The target is an FtsK gamma domain-containing protein from Betaproteobacteria. The site is largely helical, presenting the nonpolar Pro, Leu and Met side chains among many charged ones, with further contacts on adjoining loops. The binder is an antibody Fv.

Target sequence: MIRGHDIDESIKGSRLDPLYQEARDLVLKGRHASISMVQRHLRIGYNHAARLLEAMEGDILGPQNASGVRQFLSTVTPPAAADRRTS

Starting Fv: VH: EVQLQQSGPELVKPGASVKISCKASGYIFTDFYMNWVKQSHGKNLEWIGLILPIYDTIRYNQKFKGKATLTVDKSSRTAYMELLSLTSEDSAVYYCARRRRGSISMGVWGAGTTVTVSS VL: DIQMTQTTSSLSASLGDRVTISCRASQDIGFSFHWYQQKPDGTVNLLIFYTDDLESGVPSRFSGSGSGTDYSLTISNLEQEDIATYFCQQGFDDVDTFGGGTKLEIK

The two are predicted to dock like this:
């Protein structure tokens, strides 16, 4: 019981977060890394959404630039809606 | 396989309350949103609210605050919805619905629980 | 709240027909749009999520399209098992809302 709660807090906003895949798919479908989009769709707080986006660094997103924006990695092409159903 | 088993039909009197259950199997119960949806007269679907057990997150449609109370029992993998102060307008089929993996849509639905409020 | 309008409450079509069901949102909801099928016995299935992504196990004769405020579900080569009521739903804001449903019958 207590261990489950402690483990849950340690994974929050990481790649192990149950919400990670959902946030990742939102970013790909929306074609930009928007904290507010993730926050609104997942009904989570700002810091939680921001940490999920941070965890995407090295997966689908690059580091923040001088303007605070993250771009998709050059090896990532967000799928067209039709192409996503084949995976 | 993912399954949501809802409790059986309820026939209740006005002014009473009822608590219906949704027992989940085939997935990690705490990792997914559980939604509740009301269907009136076999037509109109209304979202009641959701619960995400891993973070103890509960959200209500404002329309149902004070009418519905959502809880979970993590050890039995069961979600509950209690409806208070029943009137004939609460007569409906109530569904639990688990979020789809990879989206926020409602990917797996229970069979529904019919609540009939009659004098 | 975002209103979802399905102006056609029922429609009849013949087996093998191509059928299009429309849904309109009261504001731009982007890709946060989904279709559900409710069979006559009450069983509800997700058909399409995020406008045009087909749920696993759903036949390829089902397809979704749309953007902004206007969305549609197309069923090609209509089959007997497609007799159902079809509901749209938006997930854009923090209150999910559904369309009123379109009941599909076979002539």
């Amino acid at each position: 019981m207590i261990r489950g709660h402690d483990i849950d807090e340690s994974i929050k906003g990481s790649r192990l977060d149950p919400l990670y895949q959902e946030a990742r798919d939102l970013v790909l479908k929306g074609r930009h890394a928007s904290i507010s989009m993730v926050q609104r769709h997942l009904r989570i707080g700002y810091n939680h959404a921001a940490r999920l986006l941070e965890a995407m660094e090295g997966d689908i997103l690059g580091p923040q630039n001088a303007s605070g924006v993250r771009q998709f990695l050059s090896t990532v092409t967000p799928p067209a809606a039709a192409d996503r159903r084949t995976s | 396989e993912v399954q949501l088993q809802q409790s059986g039909p309820e026939l209740v009197k006005p002014g009473a309350s009822v608590k219906i259950s949704c027992k989940a199997s085939g997935y990690i119960f705490t990792d997914f949103y559980m939604n509740w949806v009301k269907q009136s007269h076999g037509k109109n679907l209304e979202w009641i609210g959701l619960i995400l057990p891993i973070y103890d997150t509960i959200r209500y449609n404002q329309k149902f605050k004070g009418k519905a109370t959502l809880t979970v029992d993590k050890s039995s993998r069961t979600a509950y919805m209690e409806l208070l102060s029943l009137t004939s307008e609460d007569s409906a089929v109530y569904y639990c619905a688990r979020r789809r993996r990879g989206s926020i849509s409602m990917g797996v639905w229970g069979a529904g629980t019919t609540v009939t409020v009659s004098s | 709240d975002i209103q979802m309008t399905q102006t056609t409450s029922s429609l009849s079509a013949s087996l093998g027909d191509r059928v299009t069901i429309s849904c309109r949102a009261s504001q731009d909801i982007g890709f946060s749009f989904h279709w559900y099928q409710q069979k006559p016995d009450g069983t509800v299935n997700l058909l399409i999520f995020y406008t045009d992504d087909l749920e696993s196990g759903v036949p390829s004769r089902f397809s979704g399209s749309g953007s902004g405020t206007d969305y549609s579900l197309t069923i090609s080569n209509l089959e007997q098992e497609d007799i159902a009521t079809y509901f749209c739903q938006q997930g854009f804001d923090d209150v999910d809302t559904f369309g009123g449903g379109t009941k599909l019958e076979i002539k």

Nothing here has been tested at the bench: all structures and all effects on binding are computed. Numbering is sequential along each chain. Antibody residues are marked heavy or light, and all others belong to the target.

At the outset, the heavy chain covers Pro18, Leu19 and Glu22 and reaches Lys12, Asp17 and His48. The light chain faces Leu26, Lys29 and the stretch from Met37 to Arg43. Each mutant is compared with the parent, meaning the best design up to that point.

## Light F31Y

Light Phe31, in CDR-L1, rests against Leu26, Lys29, Gly30 and Met37. Following F31Y, predicted binding to the target is greatly reduced, and the mutant cannot be placed reliably. Tyrosine adds only a hydroxyl, so this largely nonpolar patch may lack either the room or a hydrogen-bond partner for it.

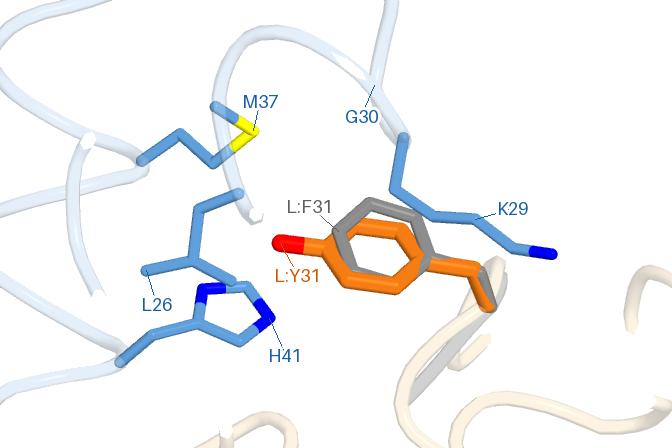
Light F31Y overlaid on the parent's pose near Leu26, Lys29, Gly30 and Met37, with the old side chain gray, the new one orange and target residues blue. Each close-up shows one of several predicted models, with close polar atoms joined by dashes; a bond that most other predictions lack is treated as absent in the text.

## Heavy R99Y

Heavy Arg99, in CDR-H3, lies against Glu22 and forms a salt bridge with it. When it comes to R99Y, modelled binding gets much worse, with no dependable bound structure. The charge pair is necessarily gone, but that need not be the cause: a broad, rigid ring may simply fit poorly at the base of this loop.

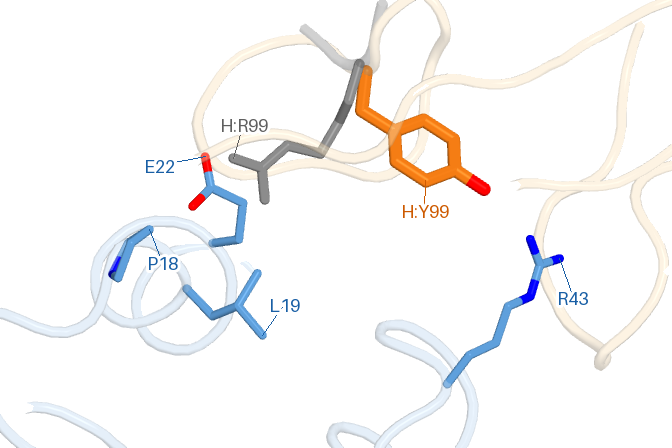
Heavy R99Y overlaid on the parent's pose near Pro18, Leu19, Glu22 and Arg43.

## Heavy T57Y and light D94Y

Heavy Thr57, in CDR-H2, has no lasting target contact, and light Asp94, in CDR-L3, only grazes Arg43. The predicted affinity of the double mutant, set against the parent, comes out ahead, and it becomes the new parent.

Heavy Tyr57 hydrogen-bonds to Lys12 and His48 and leans on Ile44 and His48. Light Tyr94 lies against Arg40 and Arg43, with a backbone hydrogen bond to the latter. Both rings plausibly fill space that the short side chains leave unused, though this mutant cannot divide the credit between them.

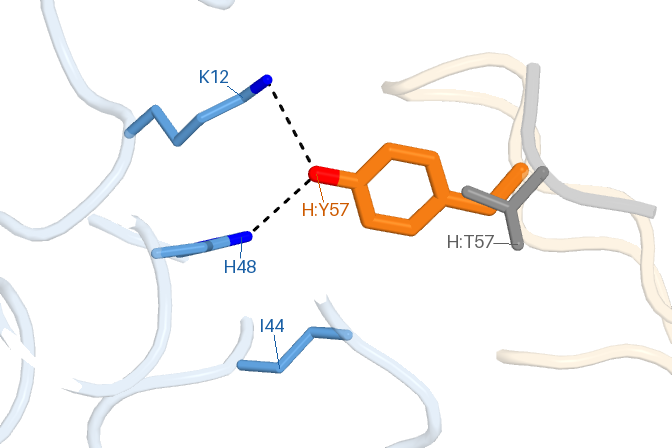
Heavy T57Y with Lys12, Ile44 and His48.

## Heavy I104A

Heavy Ile104, in CDR-H3, makes only light contact with His41 and Leu42 in the parent. The I104A mutant's engagement with the target is predicted to fade sharply, and its position becomes uncertain. Such slender contacts hardly explain the loss; the isoleucine may also support the shape of its loop.

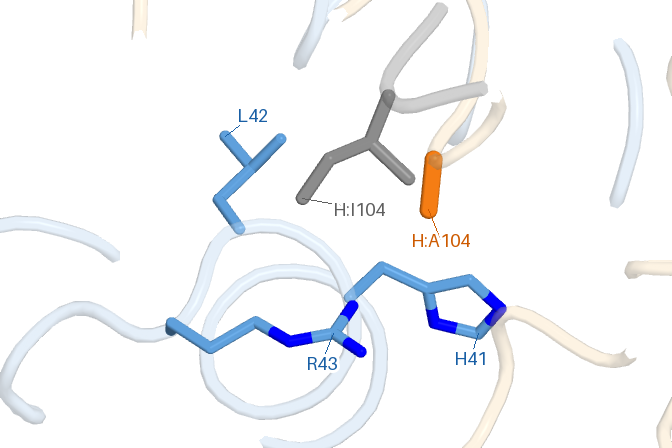
Heavy I104A overlaid on the parent's pose near His41, Leu42 and Arg43.

## Light D96Y

Light Asp96, in CDR-L3, forms a salt bridge with Arg43. Following D96Y, computed binding is greatly reduced, and no trustworthy complex emerges. Although tyrosine can lie well against arginine, here it probably costs a useful charge pair while crowding a space suited to a short side chain.

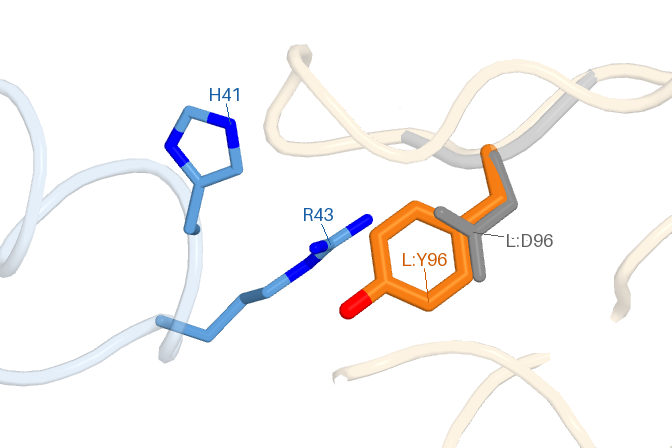
Light D96Y overlaid on the parent's pose near His41 and Arg43.

## Light D96L

The same aspartate, partner of Arg43, is now replaced by leucine. With D96L, predicted binding gets much worse, again without a reliable arrangement. Leucine is branched like aspartate and smaller than tyrosine, which suggests that the missing carboxylate matters beyond any effect of bulk.

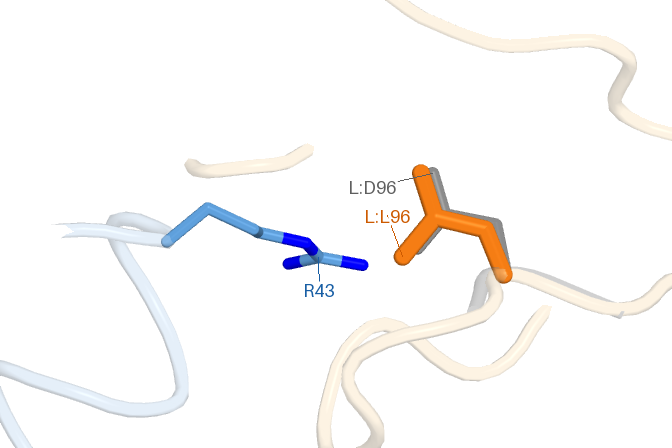
Light D96L overlaid on the parent's pose near Arg43.

## Light D52E

Light Asp52, in CDR-L2, pairs its charge with Lys29. The modelled affinity of the D52E mutant comes out about even with the parent, which is retained. Light Glu52 keeps the salt bridge and also touches Arg84. A flexible lysine can presumably accommodate either acid, and the added contact brings no evident benefit.

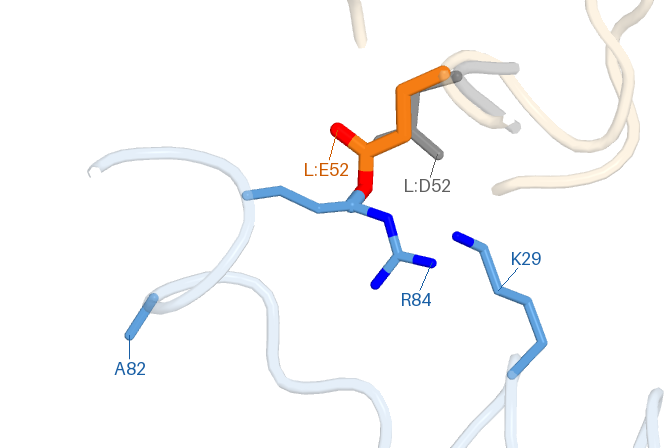
Light D52E with Lys29, Ala82 and Arg84.

## Light Y94M

Light Tyr94 lies against Arg40 and Arg43 and hydrogen-bonds to Arg43 through the backbone. The Y94M mutant's engagement with the target is expected to fade. Light Met94 still touches both arginines, but the hydrogen bond disappears. A flat ring probably suits the guanidinium groups better, and may hold the backbone in place more firmly than a flexible chain does.

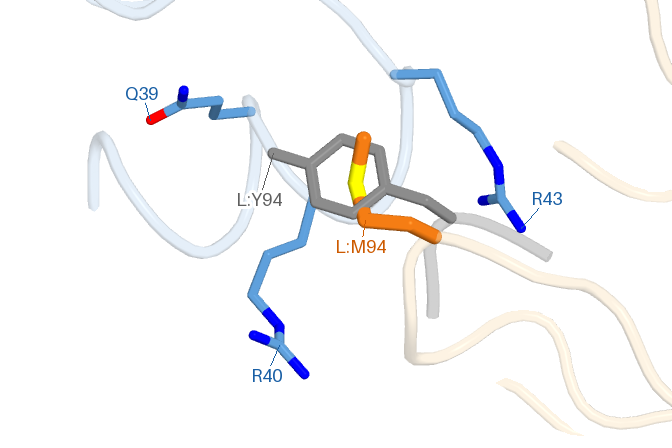
Light Y94M with Gln39, Arg40 and Arg43.

## Heavy L52V and G102M

Heavy Leu52, in CDR-H2, touches Leu19, while heavy Gly102, in CDR-H3, makes a backbone hydrogen bond to Glu22. Following the two replacements, predicted binding is greatly reduced.

Heavy Met102 keeps that bond and reaches Gln21 and Asp25, and heavy Tyr33 gains contact with Leu42. Heavy Val52, however, no longer holds on to Leu19. The lost nonpolar contact may outweigh the additions, but either replacement could be responsible.

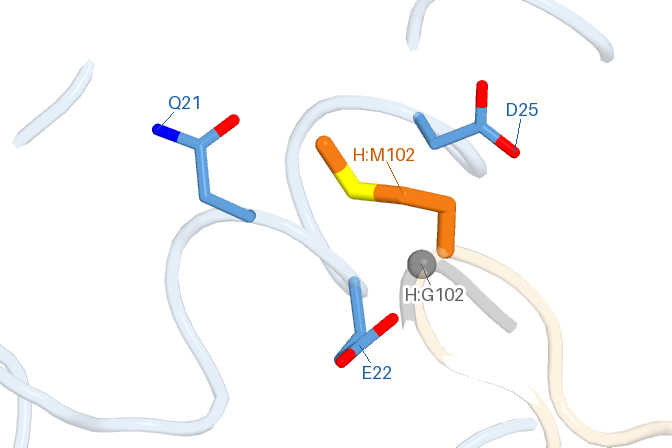
Heavy G102M with Gln21, Glu22 and Asp25.

## Light V95A

Light Val95, in CDR-L3, just brushes Arg43. When it comes to V95A, computed binding gets worse. Light Ala95 has no consistent target contact. So little is lost directly that an indirect effect seems likely, perhaps on the positioning of its neighbours, light Tyr94 and light Asp96.

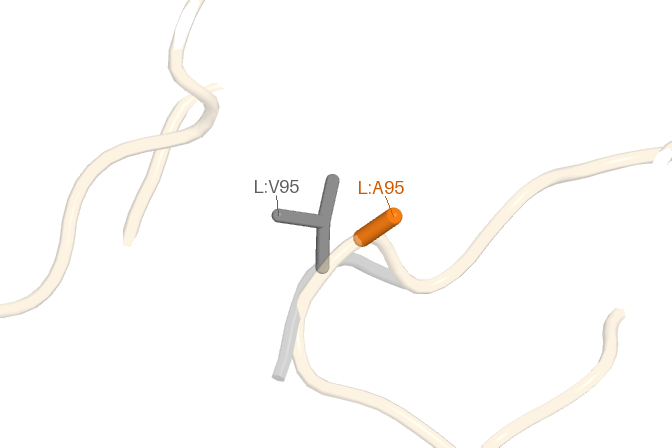
Light V95A, with no target residue near enough to be drawn.

## Heavy Y57S and light Y94D

Heavy Tyr57 contacts Lys12, Ile44 and His48, and light Tyr94 contacts Arg40 and Arg43. The predicted affinity of this double mutant comes out far behind the parent, and its docking is unresolved. Removing both rings presumably gives up the surface they cover, although their separate shares remain unknown. An acid near the two arginines is evidently not enough to compensate.

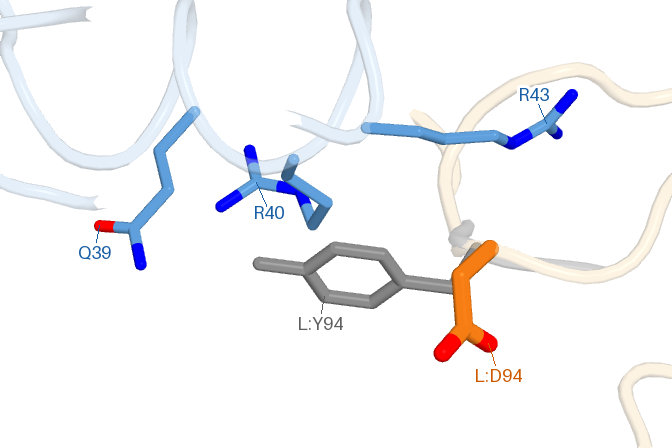
Light Y94D with Gln39, Arg40 and Arg43.

## Heavy L52V

Heavy Leu52, which touches Leu19, is now replaced alone. The L52V mutant's modelled engagement with the target fades sharply. Heavy Val52 falls short of Leu19, while heavy Tyr57 stops resting on His48 and light Tyr50 on Leu26. Removing a single carbon thus appears to unsettle contacts in both chains. This replacement could account for the earlier double mutant's loss, leaving the effect of heavy G102M open.

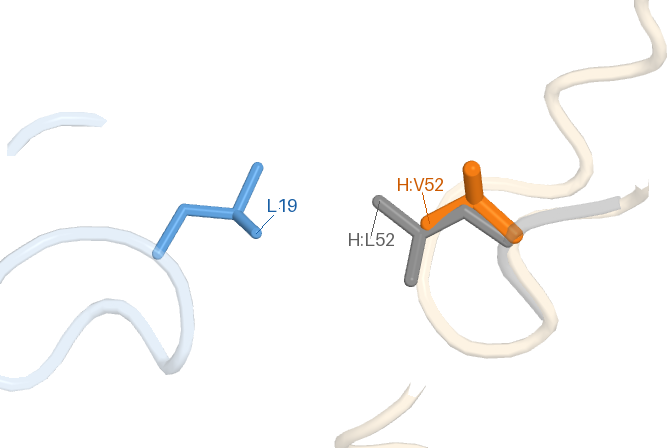
Heavy L52V with Leu19.

## Heavy D31Y

Heavy Asp31, in CDR-H1, sits against Pro18. Following D31Y, predicted binding is enhanced, and this mutant takes over as the parent. Heavy Tyr31 contacts the same proline, and heavy Ile54 picks up a contact with Asp8. Aromatic rings often stack well on proline, so the likely gain is a better match to a nonpolar surface than a carboxylate offers.

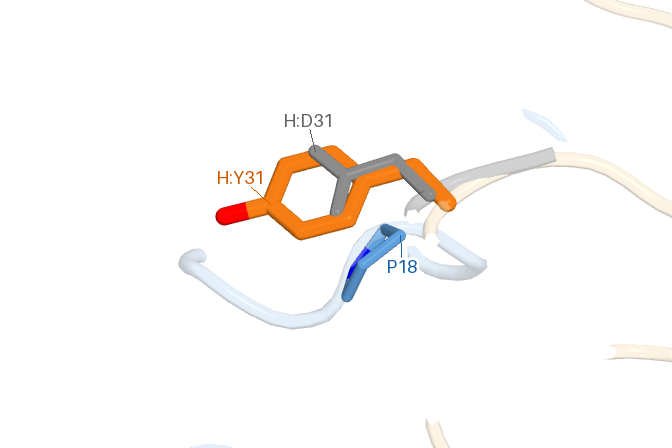
Heavy D31Y with Pro18.

## Heavy I54Y

Heavy Ile54, in CDR-H2, touches Asp8 and Pro18. With I54Y, binding is predicted to get worse. Heavy Tyr54 keeps Pro18 but loses Asp8, as does the adjacent heavy Tyr55. Being near proline does not by itself call for a ring: here the larger side chain may nudge the loop away from Asp8.

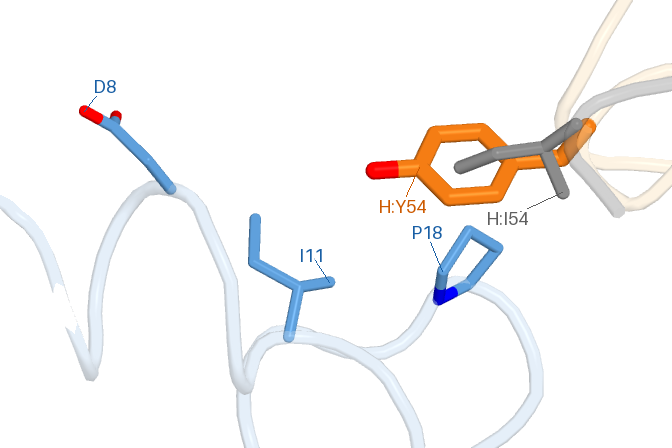
Heavy I54Y with Asp8, Ile11 and Pro18.

## Heavy Y55N

Heavy Tyr55, in CDR-H2, nestles among Asp8, Lys12, Asp17 and His48 and hydrogen-bonds to Asp17. The computed affinity of the Y55N mutant comes out far behind, with no well-defined binding mode. Asparagine can form hydrogen bonds, but is probably too small to span these residues.

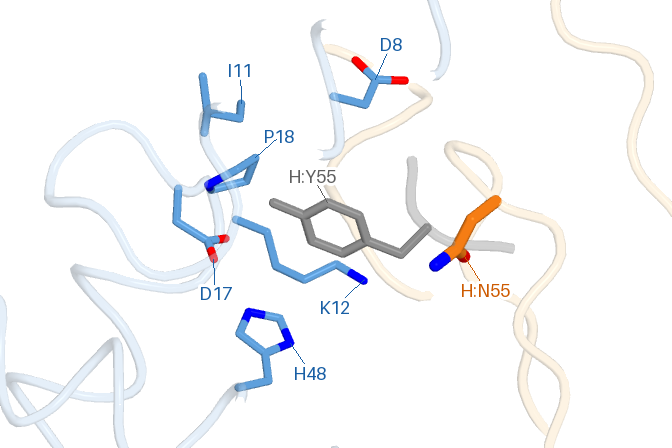
Heavy Y55N overlaid on the parent's pose near Asp8, Lys12, Asp17 and His48.

## Heavy Y55Q

The same tyrosine, with its bond to Asp17 and its surrounding contacts, now gives way to glutamine. The Y55Q mutant's engagement is predicted to fade steeply, and the model cannot settle on a placement. A longer amide is no remedy, suggesting that the site needs the ring's breadth together with its polar tip.

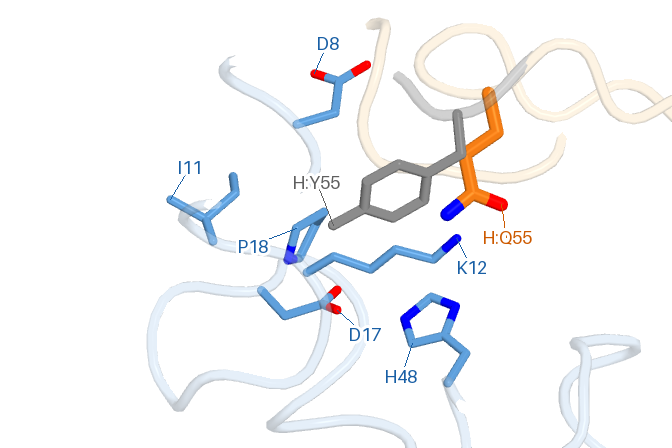
Heavy Y55Q with Asp8, Lys12, Asp17 and His48.

## Heavy S103Y and light D96E

Heavy Ser103, in CDR-H3, only skims Glu22, and light Asp96 forms its salt bridge with Arg43. Following both replacements, modelled binding is greatly reduced, and the complex is too uncertain to read contacts from. The tyrosine may crowd the target helix, or the longer acid may misplace its charge. Neither is tested alone, so the cause stays open.

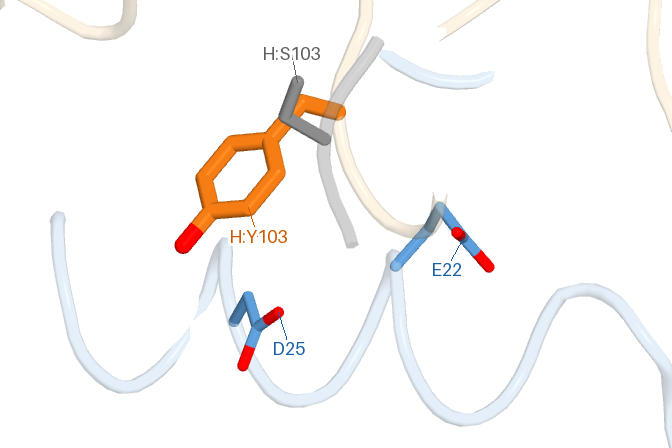
Heavy S103Y overlaid on the parent's pose near Glu22 and Asp25.

## Heavy R99N

Heavy Arg99 lies against Glu22 and pairs with its charge. When it comes to R99N, predicted binding gets better, and the mutant is carried forward.

Heavy Asn99 scarcely reaches Glu22. Instead, heavy Arg101 gains a hydrogen bond to the backbone of Pro18 and, in the resulting model, forms a salt bridge with Glu22. A compact residue may give this neighbouring arginine room to settle. Since asparagine and tyrosine both lack a charge, the poor prediction for R99Y more likely reflects bulk or shape.

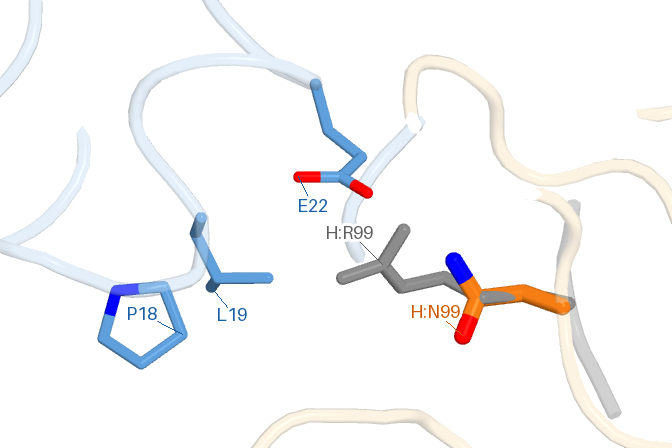
Heavy R99N with Pro18, Leu19 and Glu22.

## What this target wants from a binder

The best design overall carries heavy D31Y, T57Y and R99N and light D94Y. It is predicted to bind far better than the starting Fv, with a confidently modelled interface.

Final Fv: VH: EVQLQQSGPELVKPGASVKISCKASGYIFTYFYMNWVKQSHGKNLEWIGLILPIYDYIRYNQKFKGKATLTVDKSSRTAYMELLSLTSEDSAVYYCARNRRGSISMGVWGAGTTVTVSS VL: DIQMTQTTSSLSASLGDRVTISCRASQDIGFSFHWYQQKPDGTVNLLIFYTDDLESGVPSRFSGSGSGTDYSLTISNLEQEDIATYFCQQGFDYVDTFGGGTKLEIK

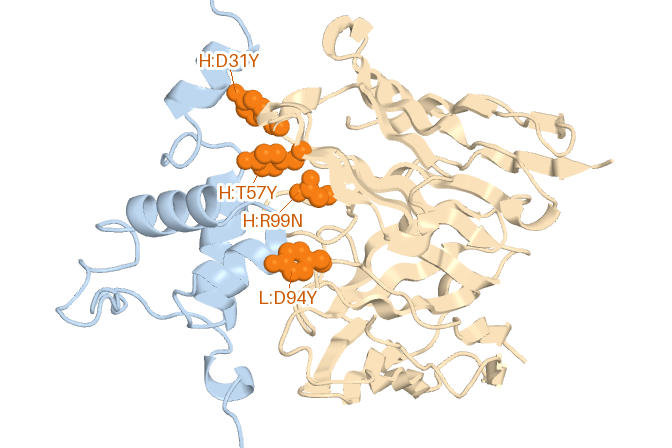
The whole final complex, with the target pale blue, the binder pale orange and the side chains that differ from the start as orange spheres.

The predictions favor aromatic rings in particular places: heavy Tyr31 on Pro18, heavy Tyr55 among Asp8, Lys12, Asp17 and His48, and light Tyr94 against Arg40 and Arg43. Heavy Tyr57, beside Lys12, Ile44 and His48, belongs to the favored set, though it is never tested alone. Nonpolar contacts call for a close fit, with heavy Leu52 on Leu19, heavy Ile54 by Asp8 and Pro18, and light Phe31 over Leu26 and Met37.

Among polar positions, the models favor aspartate at light 96 for Arg43, accept either acid at light 52 for Lys29, and prefer a compact asparagine at heavy 99, leaving Glu22 to heavy Arg101.

They argue against adding tyrosine indiscriminately, since it lowers predicted binding at light 31, light 96, heavy 54 and heavy 99. They also argue against swapping heavy Tyr55 for an amide or shortening heavy Leu52, heavy Ile104 or light Val95, even though the last two make little direct contact with the target.